The target was a bacterial acyl carrier protein.

Target sequence: MSLATRSDVEGAVINVANDMVAGWDIELPNGINAETRLMEDLSFESIDVVQFAVAIEQAVDRKGLPFEKLFMKDGEYVDDVELREVSEFLCRELGVH

Starting minibinder sequence: PPSALNMEMAERALKELVRLAREIMRLLAAIRSGSSESSRERRAELIRYVSEFAELMENEDVRRYILELLAARRRRRRR

Predicted complex (target, then binder):
């Protein structure tokens, strides 16, 4: 699998999220997109976070990603992230752009 | 195919990963809520839990088990 561009990485992240929530009983009037939040929009619980982390690493073929950096913005920890922010984190770790 | 022992160990590791994720989410919420007096200690604790989480996720049997569960669509739904 080739993740050559930021668009490729963002698409992979959105695909993982779509696959995970397939069949979930949640209301997403705008569907899943780069602005969709893990906790607020997708209602992730602890098991979902684990499954998402593993699915993301599988999709990008990496292990040991430093996910604590995902939840750090401008030197401060946050308690939710958008799929765009997941994609941007992955681009930094993978060296895309 | 993984042995019965490897599957049991993978299941226990998944339960620990879920516990760690829960503690991490709780710490992120506590840091955000502005309880600043212990903020340095909470941040150090967060980093320790995330490190444990990452270490457990490197186990190939654990990762395979989790991916198989995801493929079987046994995820919990929420409203």
């Amino acid at each position: 699998m080739s993740l050559a561009t930021r668009s490729d990485v963002e698409g992979a992240v959105i695909n993982v999220a779509n696959d995970m929530v397939a069949g979930w009983d949640i209301e997403l009037p705008n569907g899943i997109n780069a602005e969709t939040r893990l906790m607020e929009d997708l209602s992730f619980e602890s098991i979902d976070v684990v499954q998402f982390a593993v699915a993301i690493e599988q999709a990008v073929d990496r292990k040991g990603l430093p996910f604590e950096k995902l939840f750090m913005k401008d030197g401060e920890y946050v308690d939710d992230v958008e799929l765009r922010e997941v994609s941007e984190f992955l681009c930094r770790e993978l060296g895309v752009h | 195919p993984p042995s019965a022992l490897n599957m049991e160990m993978a299941e226990r590791a998944l339960k620990e990963l879920v516990r760690l994720a829960r503690e991490i989410m709780r710490l992120l919420a506590a840091i955000r809520s502005g309880s600043s007096e212990s903020s340095r200690e909470r941040r150090a604790e967060l980093i320790r839990y995330v490190s444990e989480f990452a270490e457990l996720m490197e186990n190939e049997d654990v990762r395979r088990y989790i991916l198989e569960l995801l493929a079987a669509r046994r995820r919990r739904r929420r409203r």

All structures and binding effects described here were computed, and none should be taken as an experimental finding.

The first variant carried R79Q, at the end of the binder's arginine-rich tail, where Arg79 had no steady contact with the target. With this mutation built in, the target was predicted to find the binder a tighter partner. Gln79 made no lasting contact either, although the binder's Arg74 now rested against the target's Asp19. Removing one of several crowded positive charges may have let the tail settle differently, but the contacts offered no clear explanation. R79Q was carried forward.

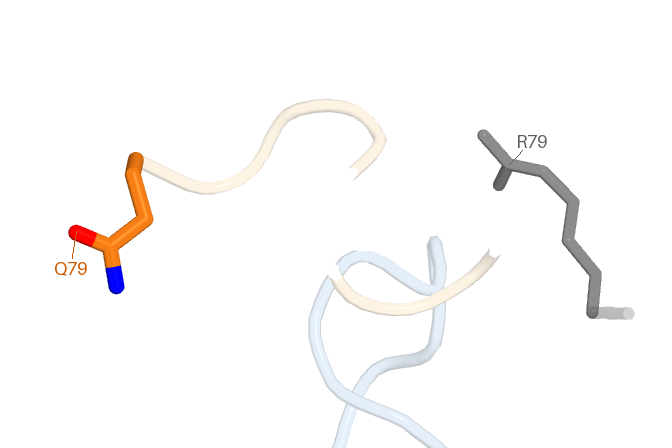
R79Q, with the old binder laid onto the new pose and no target residue near enough to draw; close-ups show the old side chain in gray, the new one in orange and target residues in blue. These views use one predicted model apiece and draw its polar contacts as dashes; the text counts only contacts that most of the models share.

L70I changed a leucine in the binder's third helix that packed against the target's Met20. In the model, the mutation pushed binding downward. Ile70 lay against the target's Gln51 instead of Met20. Isoleucine has the same atoms as leucine but branches closer to the backbone, so it probably presented the wrong shape to this site. Leu70 was kept.

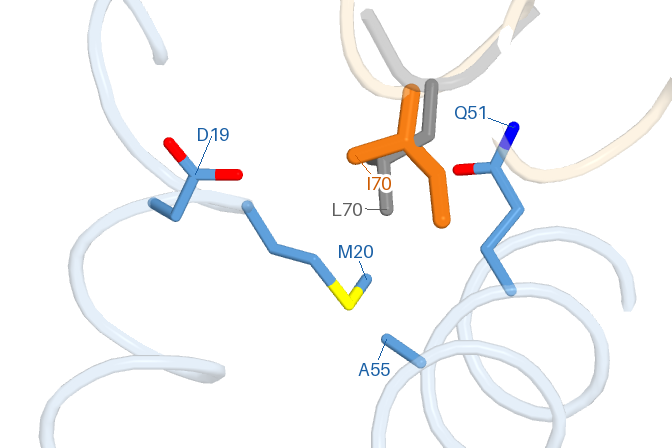
L70I beside the target's Asp19, Met20, Gln51 and Ala55.

R73M replaced an arginine in the same helix that formed a salt bridge with the target's Asp48 and both hydrogen-bonded to and leaned on its Gln51. According to the model, the mutation probably lowered affinity greatly. No reliable binding arrangement emerged, so there were no new contacts to examine. Methionine is long and flexible, but it lacks arginine's charge and hydrogen-bond donors, which suggested that the polar tip was what mattered. Arg73 stayed.

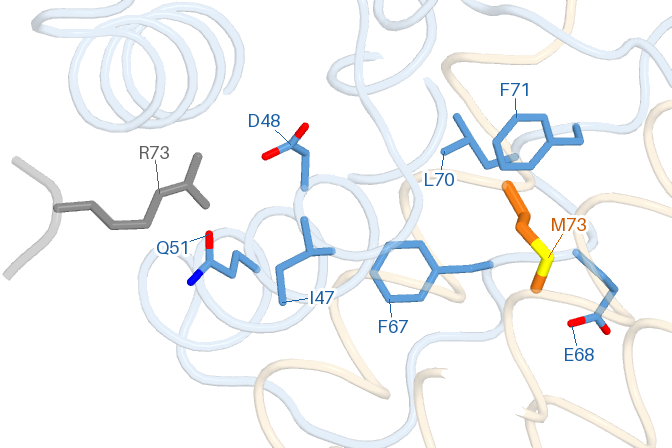
R73M laid onto the earlier design's pose, near target residues including Ile47, Asp48 and Gln51.

L46F put an aromatic ring in the binder's second helix, where Leu46 packed against the target's Tyr77. Following the mutation, the complex was predicted to be far less stable. Phe46 reached the target's Phe71 and Met72 as well as Tyr77, but the binder's Leu14 lost touch with the target's Ile47. The ring may have been too bulky to fit without shifting the binder, so touching more residues did not mean fitting better. The mutation was discarded.

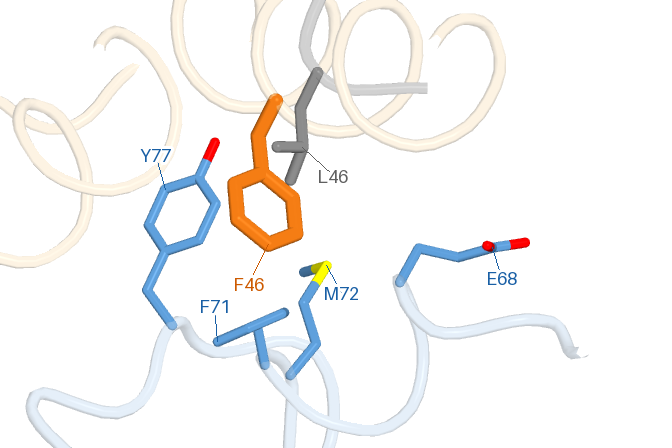
L46F among the target's Glu68, Phe71, Met72 and Tyr77.

L70Y returned to the binder leucine that rested on the target's Met20. The variant was predicted to perform worse against the target than the best design so far. Tyr70 packed against the target's Met20 and Gln51 and added a hydrogen bond to the Met20 backbone. Those contacts did not account for the decline. Since both isoleucine and tyrosine had fallen short, the site seemed to prefer leucine's particular size and shape, and leucine remained.

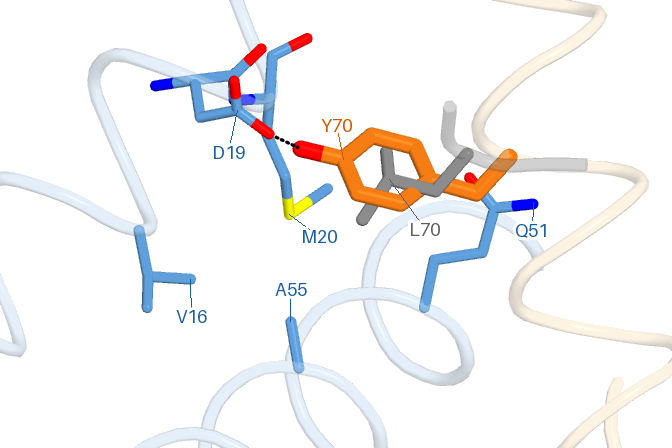
L70Y with the target's Val16, Asp19, Met20, Gln51 and Ala55.

R43A shortened an arginine in the binder's second helix that lay against the target's Tyr77. The variant was predicted to bind far less strongly, and the model could not place it on the target with confidence. Arginine can cover an aromatic ring with its long chain and flat, charged end, whereas alanine has only a methyl group. Losing that cover, and perhaps a positive charge facing an acidic target, was the likely cause. Arg43 was retained.

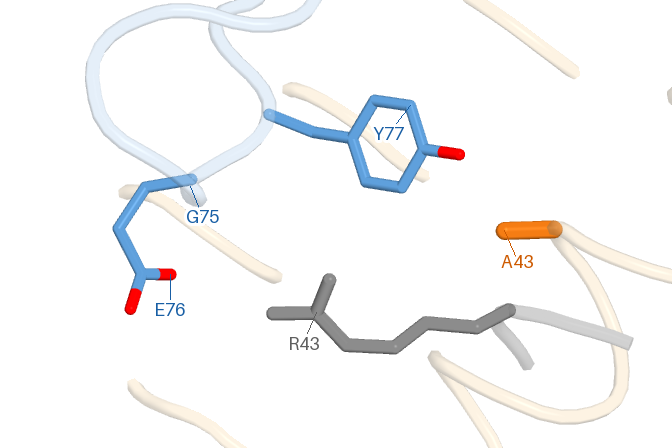
R43A laid onto the earlier design's pose, beside the target's Gly75, Glu76 and Tyr77.

R73E reversed the charge of the binder arginine that paired with the target's Asp48 and hydrogen-bonded to its Gln51. The target was expected to find this variant a much looser partner, and no dependable pose was obtained. Glutamate would have set a negative charge beside Asp48. Repulsion could not be the whole explanation, however, because neutral methionine had also fared very poorly. The loss of arginine's polar interactions fitted both results, and Arg73 again stayed.

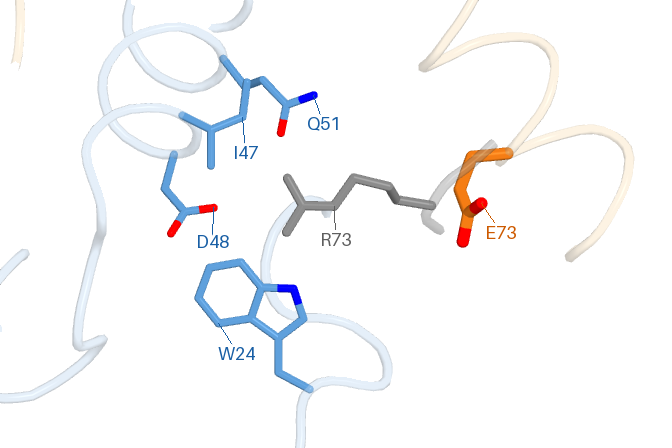
R73E laid onto the earlier design's pose, with the target's Trp24, Ile47, Asp48 and Gln51.

M25Q altered a methionine in the binder's first helix that packed against the target's Met39 and Ser46. The mutation drove predicted binding sharply downward and left the variant's position on the target uncertain. Glutamine is close to methionine in length, but its amide gives up favorable contacts with water when buried. This spot probably required a nonpolar side chain, and Met25 was kept.

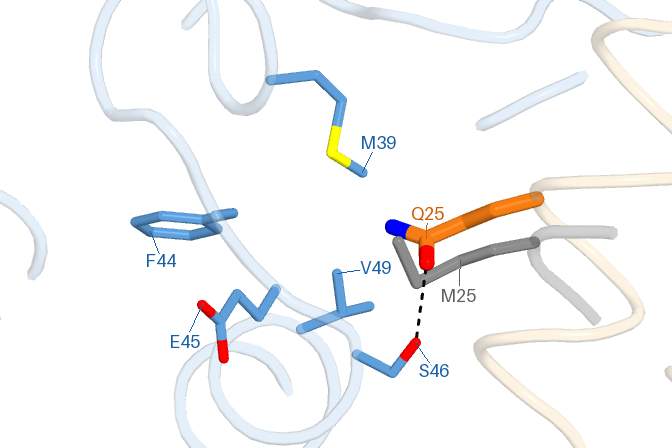
M25Q near the target's Met39, Phe44, Glu45, Ser46 and Val49.

L17I changed another residue of the first helix, a leucine that sat against the target's Val50. The model indicated that the mutation probably reduced affinity by a wide margin, and it gave no trustworthy arrangement of the two proteins. Both side chains are hydrophobic, so the difference presumably lay in geometry. Isoleucine's branch next to the backbone is less comfortable in a helix and may have spoiled the fit against the target's valine. Leu17 remained.

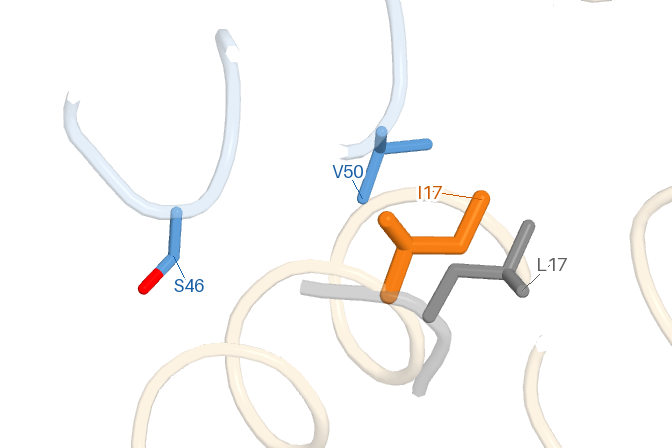
L17I laid onto the earlier design's pose, next to the target's Ser46 and Val50.

A29G removed a methyl group from the binder's first helix, where Ala29 only grazed the target's Asp79. After this change, the modelled complex was much less stable. Gly29 still just brushed Asp79. Elsewhere, the binder's Met25 gained contact with the target's Phe71, while its Leu14 and Ala21 came away from the target's Ile47 and Val49, respectively. Glycine favors helices far less than alanine does, so it may have loosened a helix that carried many interface residues. The mutation was dropped.

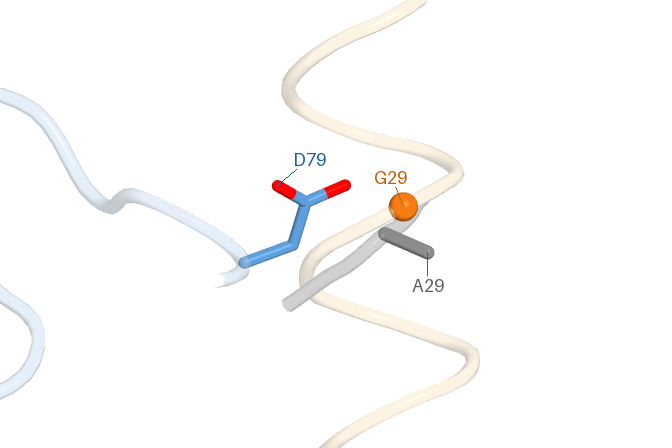
A29G beside the target's Asp79.

V50F enlarged a valine in the binder's second helix that touched the target's Glu68. Against the target, the variant was predicted to outperform the best design so far. Phe50 kept the Glu68 contact and also packed against the target's Phe67 and Phe71. The ring probably filled a hydrophobic space that valine had been too short to reach. This apparently outweighed two losses: the binder's Arg22 gave up a backbone hydrogen bond with the target's Ser46, and its Arg74 left the target's Asp19. V50F joined R79Q in the best design so far.

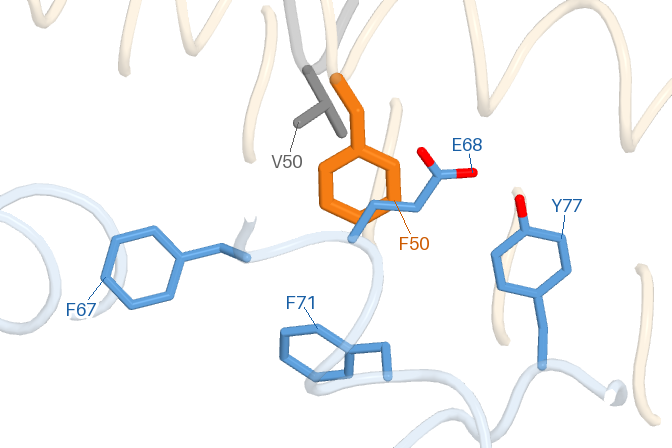
V50F among the target's Phe67, Glu68, Phe71 and Tyr77.

L46V, made on this new background, trimmed the binder leucine that lay against the target's Tyr77. The variant was computed to bind much less strongly, with no convincing pose. Valine is shorter and less suited to a helix, and it may have failed to reach the tyrosine. Because the larger phenylalanine had also done very poorly, albeit before V50F was added, the position appeared to have a narrow tolerance for size. Leu46 was kept.

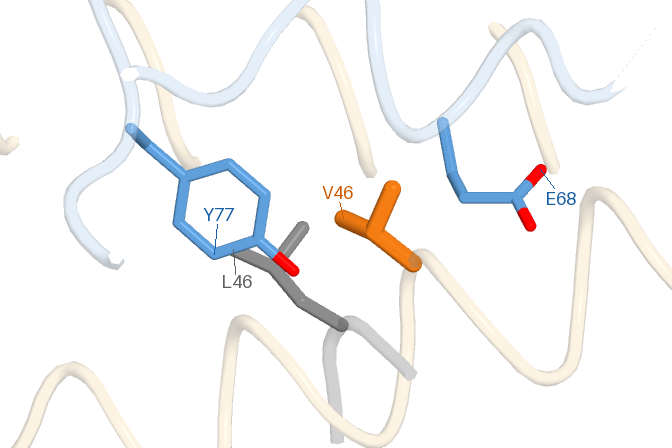
L46V with the target's Glu68 and Tyr77.

F53Y added a hydroxyl group to a ring in the binder's second helix that packed against the target's Val50 and Ala53. With the mutation in place, the target was predicted to hold the binder far more loosely, and the model settled on no reliable complex. Those two target side chains cannot form hydrogen bonds, so the hydroxyl may have been buried without a partner, or may simply have lacked room. Phe53 stayed.

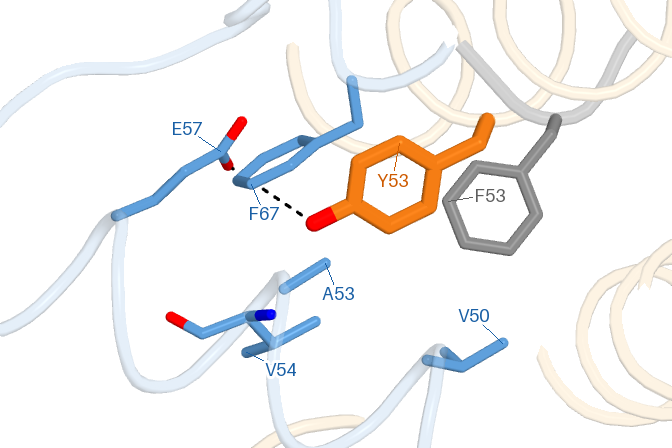
F53Y near the target's Val50, Ala53, Val54, Glu57 and Phe67.

R22Q replaced an arginine in the binder's first helix that by then made only glancing contact with the target's Ser46. The mutation left predicted binding essentially where it was. The backbone hydrogen bond between position 22 and Ser46 returned, as did the contact between the binder's Arg74 and the target's Asp19. These were the two interactions lost with V50F, and their recovery without a gain suggested that neither contributed much. The mutation was not carried forward.

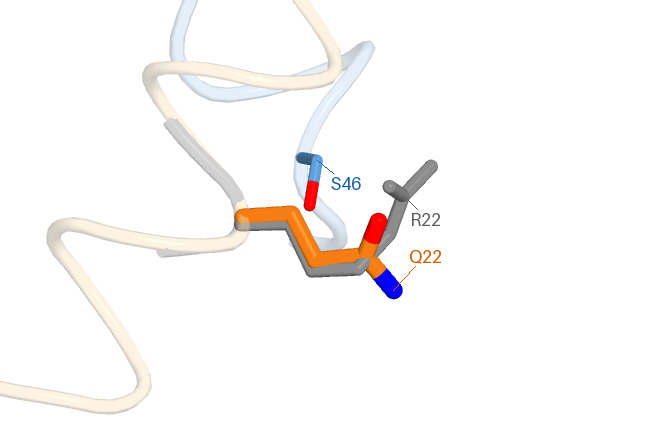
R22Q beside the target's Ser46.

L17E introduced a negative charge where the binder's Leu17 packed against the target's Val50. By the model's estimate, affinity probably fell steeply, and the variant could not be confidently positioned. A carboxylate is costly to bury against valine, particularly on an already acidic target. Together with the isoleucine result, this implied that the site needed both leucine's nonpolar character and its shape. Leu17 was retained.

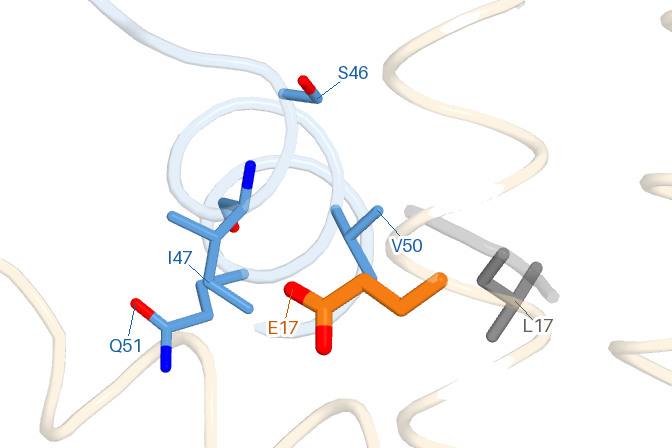
L17E laid onto the earlier design's pose, with the target's Ser46, Ile47, Val50 and Gln51.

L28F enlarged a leucine in the binder's first helix that touched the target's Phe71, Tyr77 and Asp79. With this mutation, the complex was predicted to be less stable. Phe28 touched the same three residues, and the binder's Arg22 regained its backbone hydrogen bond with the target's Ser46. However, the binder's Phe50 lost its packing against the target's Phe67 and Phe71. The two binder rings probably competed for space around Phe71, undoing what V50F had gained. Leu28 remained.

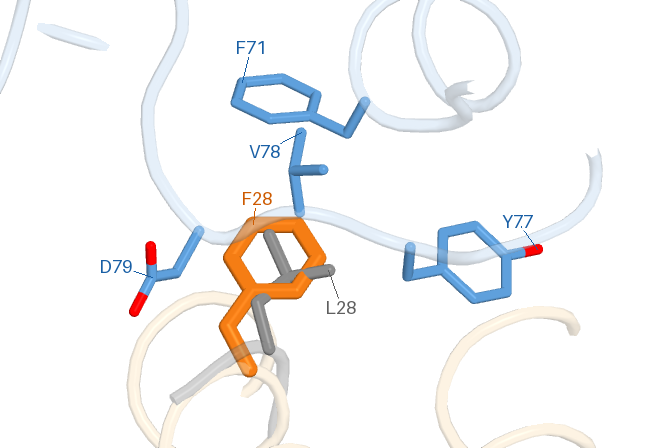
L28F among the target's Phe71, Tyr77, Val78 and Asp79.

The best design overall therefore carried two mutations, R79Q and V50F. It was predicted to bind far better than the starting design, and its interface was modelled with confidence.

Final minibinder sequence: PPSALNMEMAERALKELVRLAREIMRLLAAIRSGSSESSRERRAELIRYFSEFAELMENEDVRRYILELLAARRRRRRQ

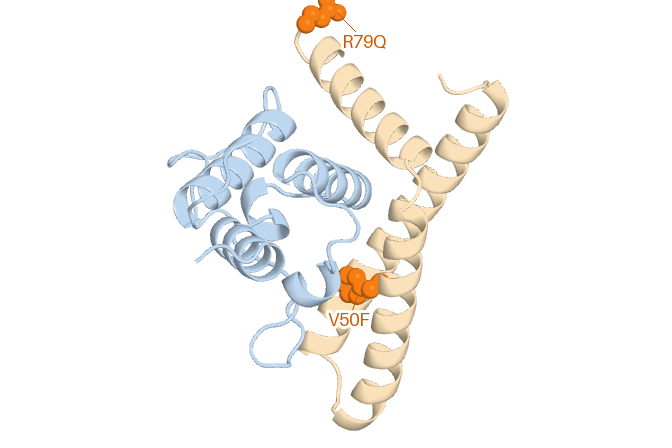
The whole final complex, with the target in pale blue, the binder in pale orange and the side chains that differ from the start as orange spheres.

The predictions favored a binder that met this target with closely fitted nonpolar side chains. In the first helix, that meant Leu17 against the target's Val50 and Met25 against its Met39 and Ser46. Phe53 in the second helix covered the target's Val50 and Ala53, and Leu70 in the third lay against its Met20. On the target's aromatic patch, the preferred arrangement was a phenylalanine at binder position 50, reaching Phe67 and Phe71, with leucines at positions 28 and 46 against Tyr77.

Two binder arginines were also strongly favored: Arg73, paired with the target's Asp48 and Gln51, and Arg43, lying on its Tyr77. By contrast, position 22 accepted glutamine, and the tail's last position did better with it. The binder's salt bridges from Arg32 to the target's Asp79 and from Glu60 to its Lys63 were present in the final model but were never tested.

The predictions argued against polar or charged groups at binder positions 17, 25 and 53, against isoleucine or valine in place of the fitted leucines, and against glycine at position 29. They also disfavored aromatic rings at positions 28, 46 and 70. Added bulk was rewarded only at position 50, where the target appeared to have room for it.